Designing a minibinder against the CdiA C-terminal domain

An arginine stands on a helix at the edge of a largely hydrophobic patch, next to the exposed side of a β-strand. This site belongs to a tRNA nuclease CdiA C-terminal domain-containing protein from Actinomycetes, and the binder is a 94-residue miniprotein.

Target sequence: MIGEGFSASERAAAETLAGQGRNVVLRAADPAAGRTSDLLLDGIAYDVYSPTTGNVARIVSAIAAKGSQVRGGGVVLDLSKSPLTTADVGNLLARVRGVTDQISDIIILGG

Starting binder: MEEELRKALERFRKILKKLEKAKEEEAFNLYVIFLLEIAKFGYYLSKKGIKPIPPFKPYYGGAVSFPLDIFDLSKKEYIERVKKVIKELEEELR

Predicted complex (target, then binder):
Amino acid sequence: MIGEGFSASERAAAETLAGQGRNVVLRAADPAAGRTSDLLLDGIAYDVYSPTTGNVARIVSAIAAKGSQVRGGGVVLDLSKSPLTTADVGNLLARVRGVTDQISDIIILGG
Amino acid sequence: MEEELRKALERFRKILKKLEKAKEEEAFNLYVIFLLEIAKFGYYLSKKGIKPIPPFKPYYGGAVSFPLDIFDLSKKEYIERVKKVIKELEEELR
Repeated sequence: MIGEGFSASERAAAETLAGQGRNVVLRAADPAAGRTSDLLLDGIAYDVYSPTTGNVARIVSAIAAKGSQVRGGGVVLDLSKSPLTTADVGNLLARVRGVTDQISDIIILGG
Repeated sequence: MEEELRKALERFRKILKKLEKAKEEEAFNLYVIFLLEIAKFGYYLSKKGIKPIPPFKPYYGGAVSFPLDIFDLSKKEYIERVKKVIKELEEELR
């Protein structure tokens, strides 16, 4: 892991996934390359997203927008600060698949 | 935690009954709920040697991966997987 300068959600994602045996690297932003901070999970780019809104359409749009950044990778979604519940996740997943093909995986960080 | 898992097992059995009666669309939603609920016990189950449940290889304590090709599964496949998990939990808690 690269260290300081990461959000609590990014660090929690890395700790959880690494504790489960995945190869996790937190990557600091690289302004020269035009890249914001992200997470490599077994070499695949994931962006960490921690919405506070309960608006599924906004969350879906924000996730879909990550497609250009992760280019076929994924999103680690931390819903702990959102009023959404587990009952909403199926609809959220279906809608993301319906609006983009550039996101291959969504990891729900919870527990 | 074992006591909490016993209570959760009753909820899982209820989810299975709903899943068996559900239409295909609702079946996916029930399966997602099941996976998110059982993920809360992932660390405890890992310590007990209960392995991640296929096909969700990243059934990790506190995180659940949803590869977006999971929409290619049928209701029958969801039911089979939930039944297998419930059976394994019943054996562990016996």

In the starting design, the binder's D72 forms a salt bridge with that arginine, the target's R97. Binder residues 64 to 66 pair with the target strand around I106 and I108, while the binder's second and third helices cover the target helix bearing V89, G90 and L93. Every structure and outcome here is computed, and none has been measured. Each mutant is made from the best design so far, called the template, and is judged against it.

1. What does V64→Y do in the binder's strand? It is expected to hurt binding badly. In the template, V64 makes a backbone hydrogen bond with the target's I108, but the mutant cannot be placed reliably on the target. Valine is compact and favors strands, and a tyrosine ring may be too bulky where the two backbones must meet.

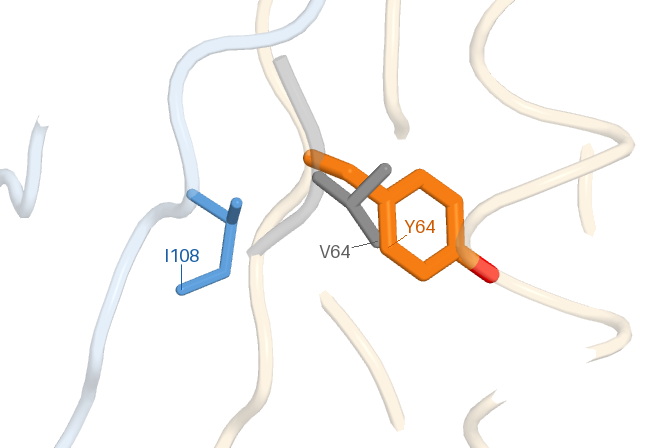
V64→Y beside the target's I108, with the old side chain in gray, the new one in orange and target residues in blue. These views use one predicted model apiece and draw its polar contacts as dashes; the discussion ignores those that don't recur across predictions.

2. How does P67→Y fare, further along the same strand? Predicted binding is about unchanged. Proline only grazes the target's S104 and D105, whereas tyrosine rests against D105. Meanwhile the binder's S65 loses its hydrogen bond to D105, and its L68 leaves the target's L93, so gain and loss may cancel. The template stays.

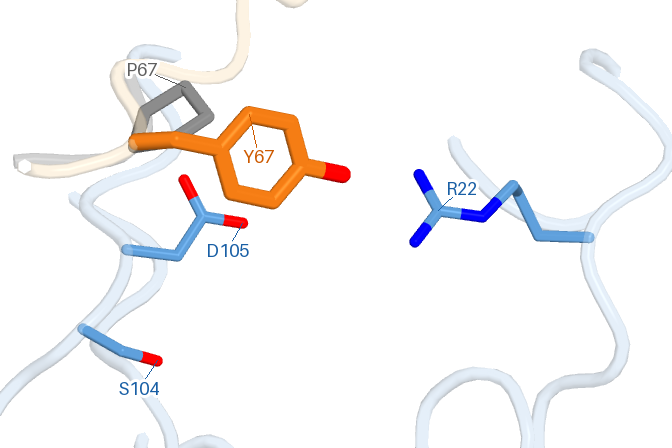
P67→Y with the target's R22, S104 and D105.

3. Does P67→S, a much smaller replacement, change anything? It too is expected to make little difference. Unlike proline, serine has a backbone NH to offer, and the position now makes a backbone hydrogen bond to the target's D105. However, the binder's L68 loses contact with the target's L93, and the salt bridge to R97 opens. Proline is kept.

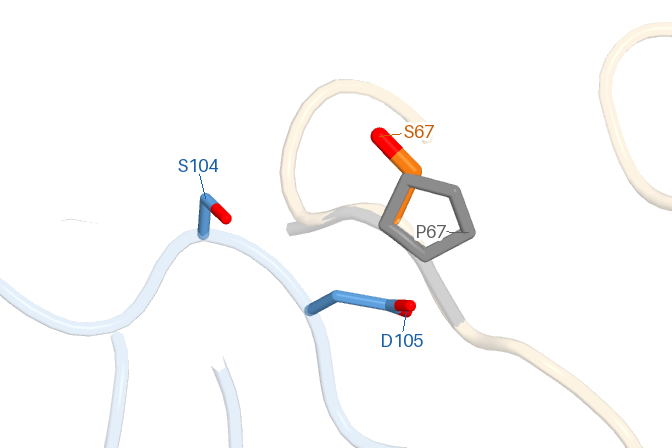
P67→S near the target's S104 and D105.

4. What happens with L36→M in the second helix and S65→T in the strand? Together they are expected to hurt. The template's L36 nestles against the target's T86, V89 and I108, and its S65 hydrogen-bonds to D105. The mutant's position on the target is uncertain, so even these conservative mutations may disturb a close fit, though neither can be blamed alone.

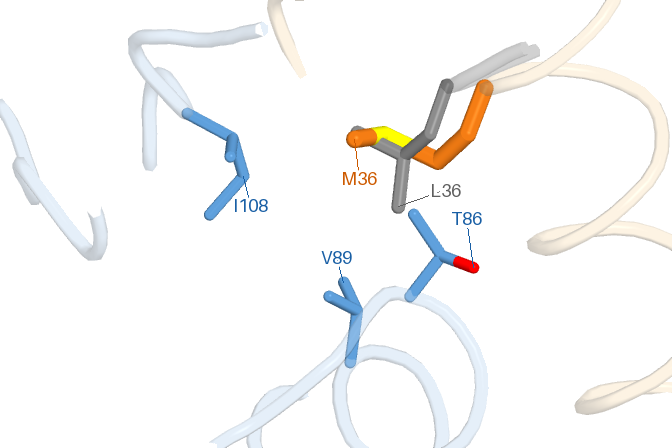
L36→M with the target's T86, V89 and I108.

5. Can the strand take V64→D and F66→W at once? The pair is expected to hurt severely. Both original residues hydrogen-bond to the target strand through their backbones, and F66 also lies against the target's L93 and I108. No dependable bound structure emerges for the mutant. A charge near I108, an oversized ring near L93, or both could be responsible.

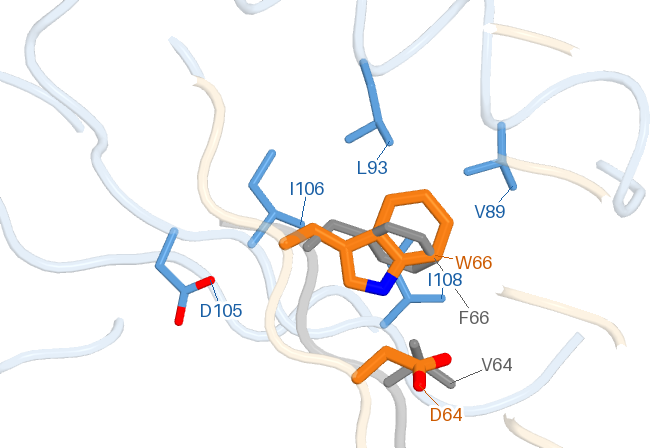
V64→D and F66→W among the target's V89, L93, D105, I106 and I108.

6. What comes of I33→V in the second helix with A63→L in the loop before the strand? The predicted effect is roughly neutral. Isoleucine rests on the target's A87, which the shorter valine only brushes. Leucine turns alanine's glancing contacts into real packing with the target's T16, L17, I107 and L109, while the binder's L68 stops leaning on R97. This mostly hydrophobic patch seems to tolerate leucine, but neither mutation is kept.

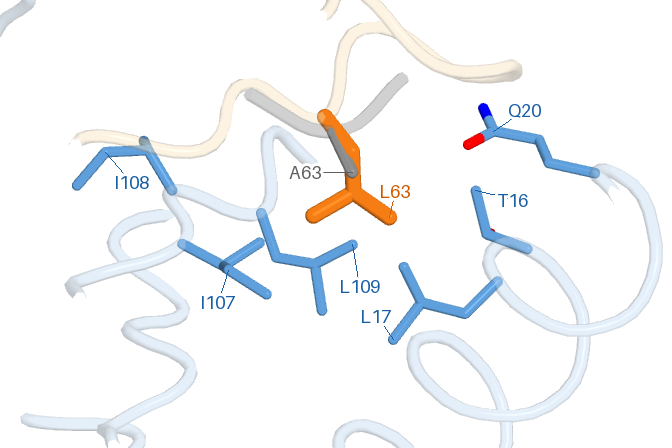
A63→L facing the target's T16, L17, Q20, I107, I108 and L109.

7. And S46→M in the second helix, combined with P58→R in the loop? This mutant is expected to help greatly. S46 has no lasting contact with the target, and methionine just reaches T16. P58 skims the target's R22, whereas arginine makes a backbone hydrogen bond to Q20. Elsewhere, the binder's Y43 and L68 gain contacts with the target's G111 and V96, respectively, and I33 comes off A87. Removing proline may free the loop to settle against Q20, but the credit cannot be divided between the mutations. Both enter the template.

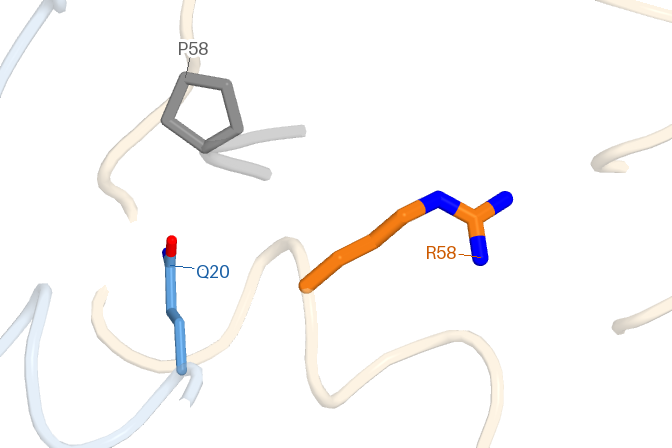
P58→R at the target's Q20, with the old binder laid onto the new pose.

8. With this template, how does A63→Q do? It is expected to hurt a great deal. A63 now makes a backbone hydrogen bond to the target's Q20. Glutamine also hydrogen-bonds to Q20 and presses against it, as well as L17, I107 and L109. Yet the binder's L36, K57 and L68 lose their packing with the target's I108, Q20 and V96, respectively. A polar amide may sit poorly among hydrophobic side chains and shift the rest of the binder.

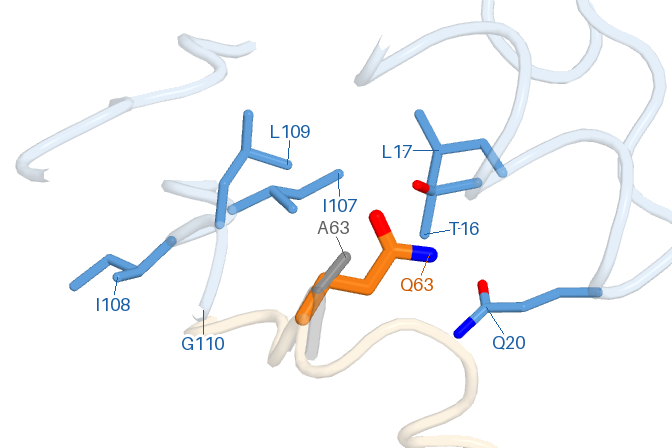
A63→Q with the target's T16, L17, Q20 and I107 through G110.

9. Does Y60→M matter in the same loop? It does, and is expected to hurt. Tyrosine and methionine make the same backbone hydrogen bond to the target's Q20, so the contacts offer no explanation. The ring may help hold the binder's own loop in shape.

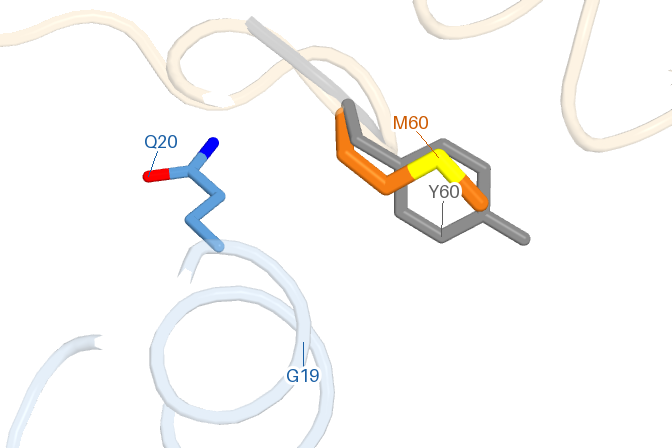
Y60→M next to the target's G19 and Q20.

10. What if the loop receives both Y59→R and A63→R? Predicted binding suffers heavily. In the template, Y59 lightly touches the target's Q20 and A63 bonds to it through the backbone, but the mutant finds no convincing way to dock. A long, charged residue at 63 would plausibly suit the hydrophobic patch poorly, although Y59→R may contribute too.

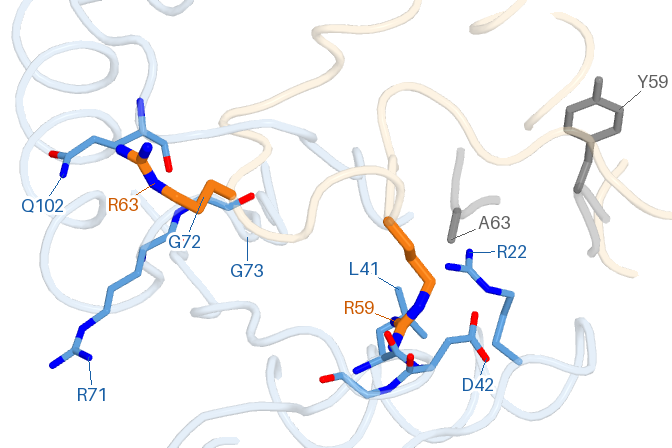
Y59→R and A63→R, with the mutant laid onto the earlier design's pose, near target residues including R22, D42, R71 and Q102.

11. Back in the strand, what is the effect of P67→E? It is expected to hurt. Where proline makes only faint contact, glutamate lies against the target's D105 and forms a backbone hydrogen bond to it, while the binder's K57 slips off Q20. Tyrosine and serine were neutral on the earlier template, so the likely cost here is placing one negative charge beside another.

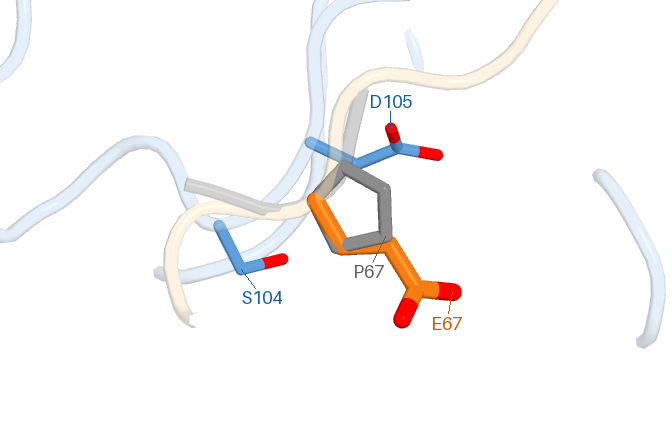
P67→E alongside the target's S104 and D105.

12. How does the binder respond to L36→F with A63→K? The two are expected to hurt sharply. The mutant has no trustworthy placement, leaving no clear counterpart to L36's packing against the target's T86, V89 and I108, or to A63's bond with Q20. Phenylalanine could crowd the first site and lysine could bury a charge at the second, but their effects are not separable.

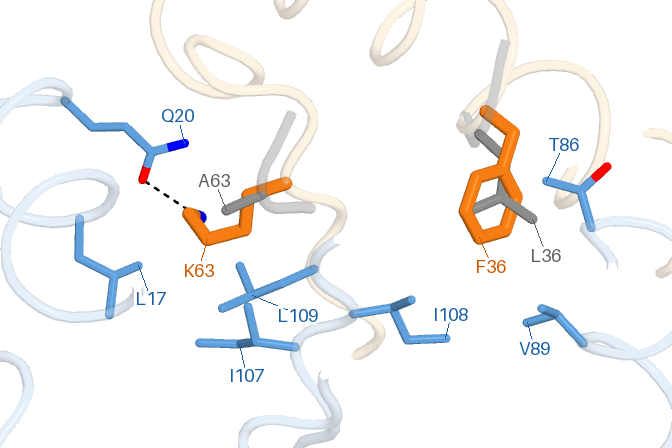
L36→F and A63→K with the target's L17, Q20, T86, V89, I107, I108 and L109.

13. What do R58→E and G61→N bring to the loop? They are expected to hurt. Glutamate keeps arginine's backbone hydrogen bond to the target's Q20. Asparagine leans on the target's T16 and hydrogen-bonds to its backbone, where glycine hardly makes contact, but the binder's K57 loses Q20. Either the charge reversal or the loss of glycine's flexibility might outweigh the new bond.

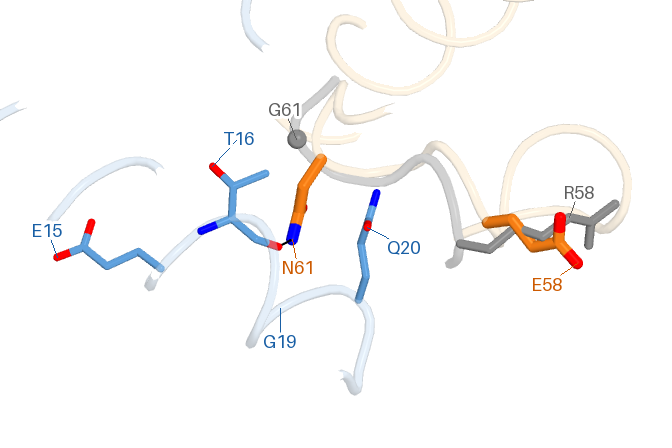
R58→E and G61→N near the target's E15, T16, G19 and Q20.

14. Is there a place for G62→T at the neighboring loop position? This mutation is expected to hurt badly. In the current template, G62 only skirts the target's I108, L109 and G110. Threonine sits against G110 and adds hydrogen bonds to its backbone, while the binder's K57 parts from Q20. The contacts hardly account for so large a drop. Glycine may permit a backbone shape that a β-branched residue resists.

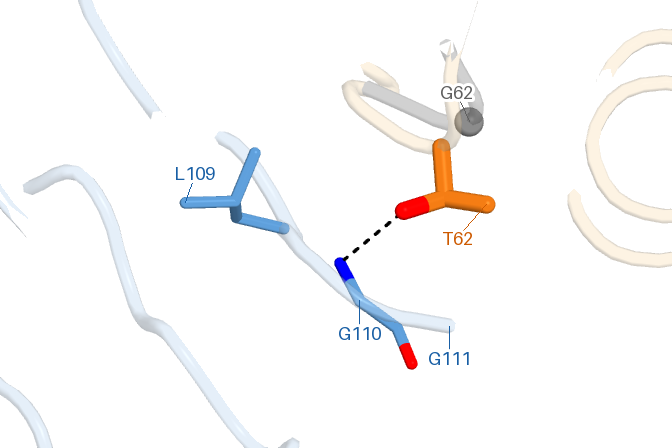
G62→T by the target's L109, G110 and G111.

15. What about an acidic residue in the loop, A63→E? A large loss of binding is predicted. Glutamate lies against the target's T16, L17 and L109, but alanine's backbone bond to Q20 disappears, as does K57's contact with Q20. Since leucine was tolerated earlier and glutamine was not, polarity seems a likelier problem than size alone.

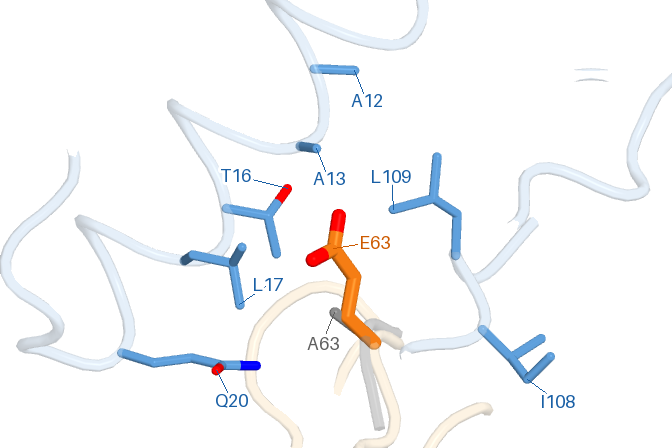
A63→E among target residues including T16, L17, Q20 and L109.

16. How does G61→F perform as a single mutation? It is expected to hurt. Glycine is only just in reach of the target's T16, while phenylalanine lays its ring on G19, and again the binder's K57 loses Q20. Both replacements at 61 accompany worse predictions, which suggests that the loop benefits from glycine's freedom.

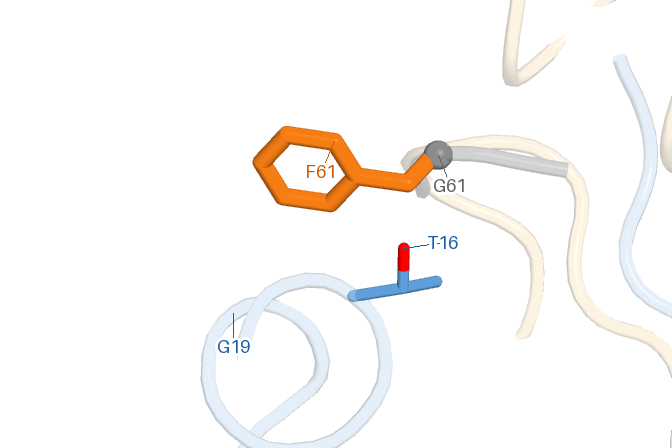
G61→F with the target's T16 and G19.

17. What follows from F66→V in the binder's strand? It is expected to help. Valine keeps phenylalanine's contact with the target's L93 and its backbone hydrogen bonds to D105 and I106. It gives up the contact with I108, which the binder's V64 takes over. A smaller side chain that favors strands may let the two chains fit together more comfortably. V66 joins the template.

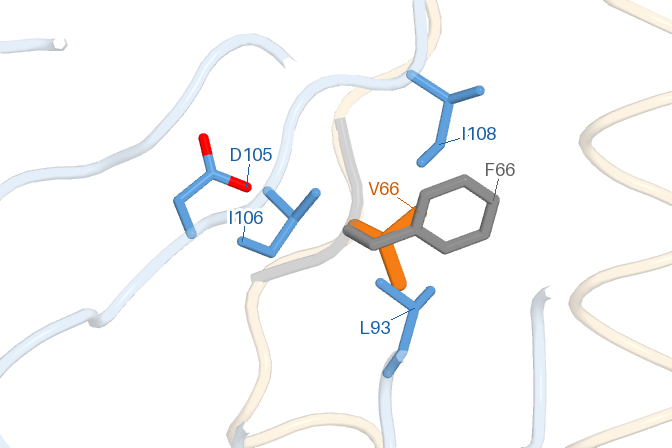
F66→V with the target's L93, D105, I106 and I108.

18. What results from I33→E in the second helix and L68→M in the third? The combination is expected to hurt. I33 only grazes the target's T86, and glutamate makes no consistent contact. Methionine preserves leucine's contacts with the target's V96, R97, S104 and I106, including the backbone bond to S104, but loses L93, which the binder's F71 now touches. Leucine's branched shape may fill this hollow better, though the new charge at 33 could also matter.

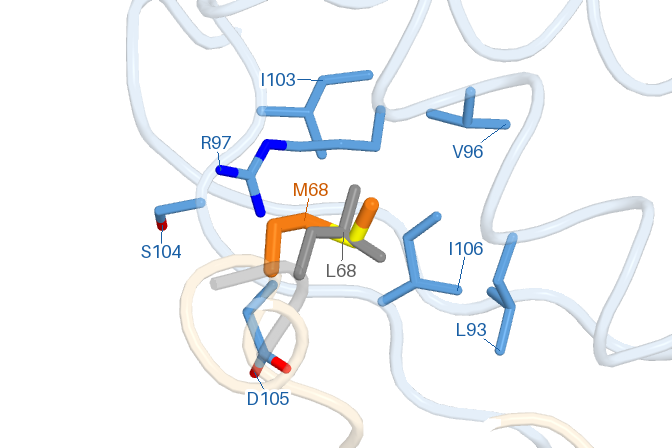
L68→M amid the target's L93, V96, R97 and I103 through I106.

The best design overall is mutant 17, which carries S46→M, P58→R and F66→V. It is predicted to bind far better than the starting design, and its modelled interface is confident.

Final binder: MEEELRKALERFRKILKKLEKAKEEEAFNLYVIFLLEIAKFGYYLMKKGIKPIPPFKRYYGGAVSVPLDIFDLSKKEYIERVKKVIKELEEELR

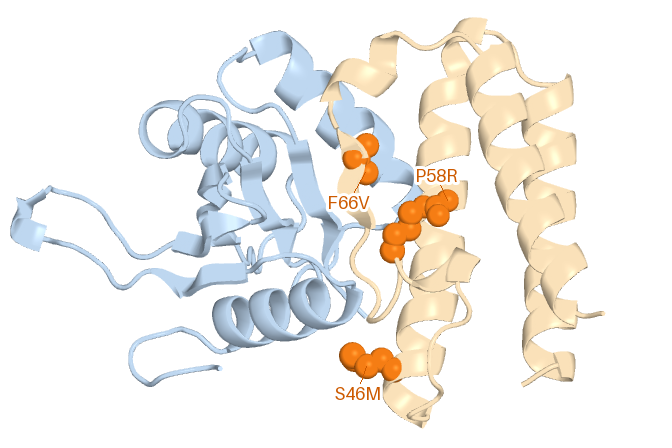
The whole final complex, with the target in pale blue, the binder in pale orange and the side chains that differ from the start as orange spheres.

The predictions favor a binder that pairs its backbone with the target from S104 to I108, using compact valines at binder positions 64 and 66 and a serine at 65 to hydrogen-bond with D105. Hydrophobic binder residues F28, V32, L36 and L68 cover the target surface around V89, G90, L93 and V96. The target's R97 is met by an aromatic ring, F71, and an acidic partner, D72.

At the target's Q20, the favored loop offers backbone hydrogen bonds from R58, Y60 and A63, with K57 resting alongside. That loop does best with M46 in the preceding helix, tyrosine at 60, glycines at 61 and 62, and a nonpolar residue at 63. The predictions argue against polar or charged side chains at 63, a bulky ring at 64 and an acid at 67, and they give no support to replacing L36 or L68. Extra local contacts often come with worse predicted binding, so each is best weighed against what the rest of the interface loses.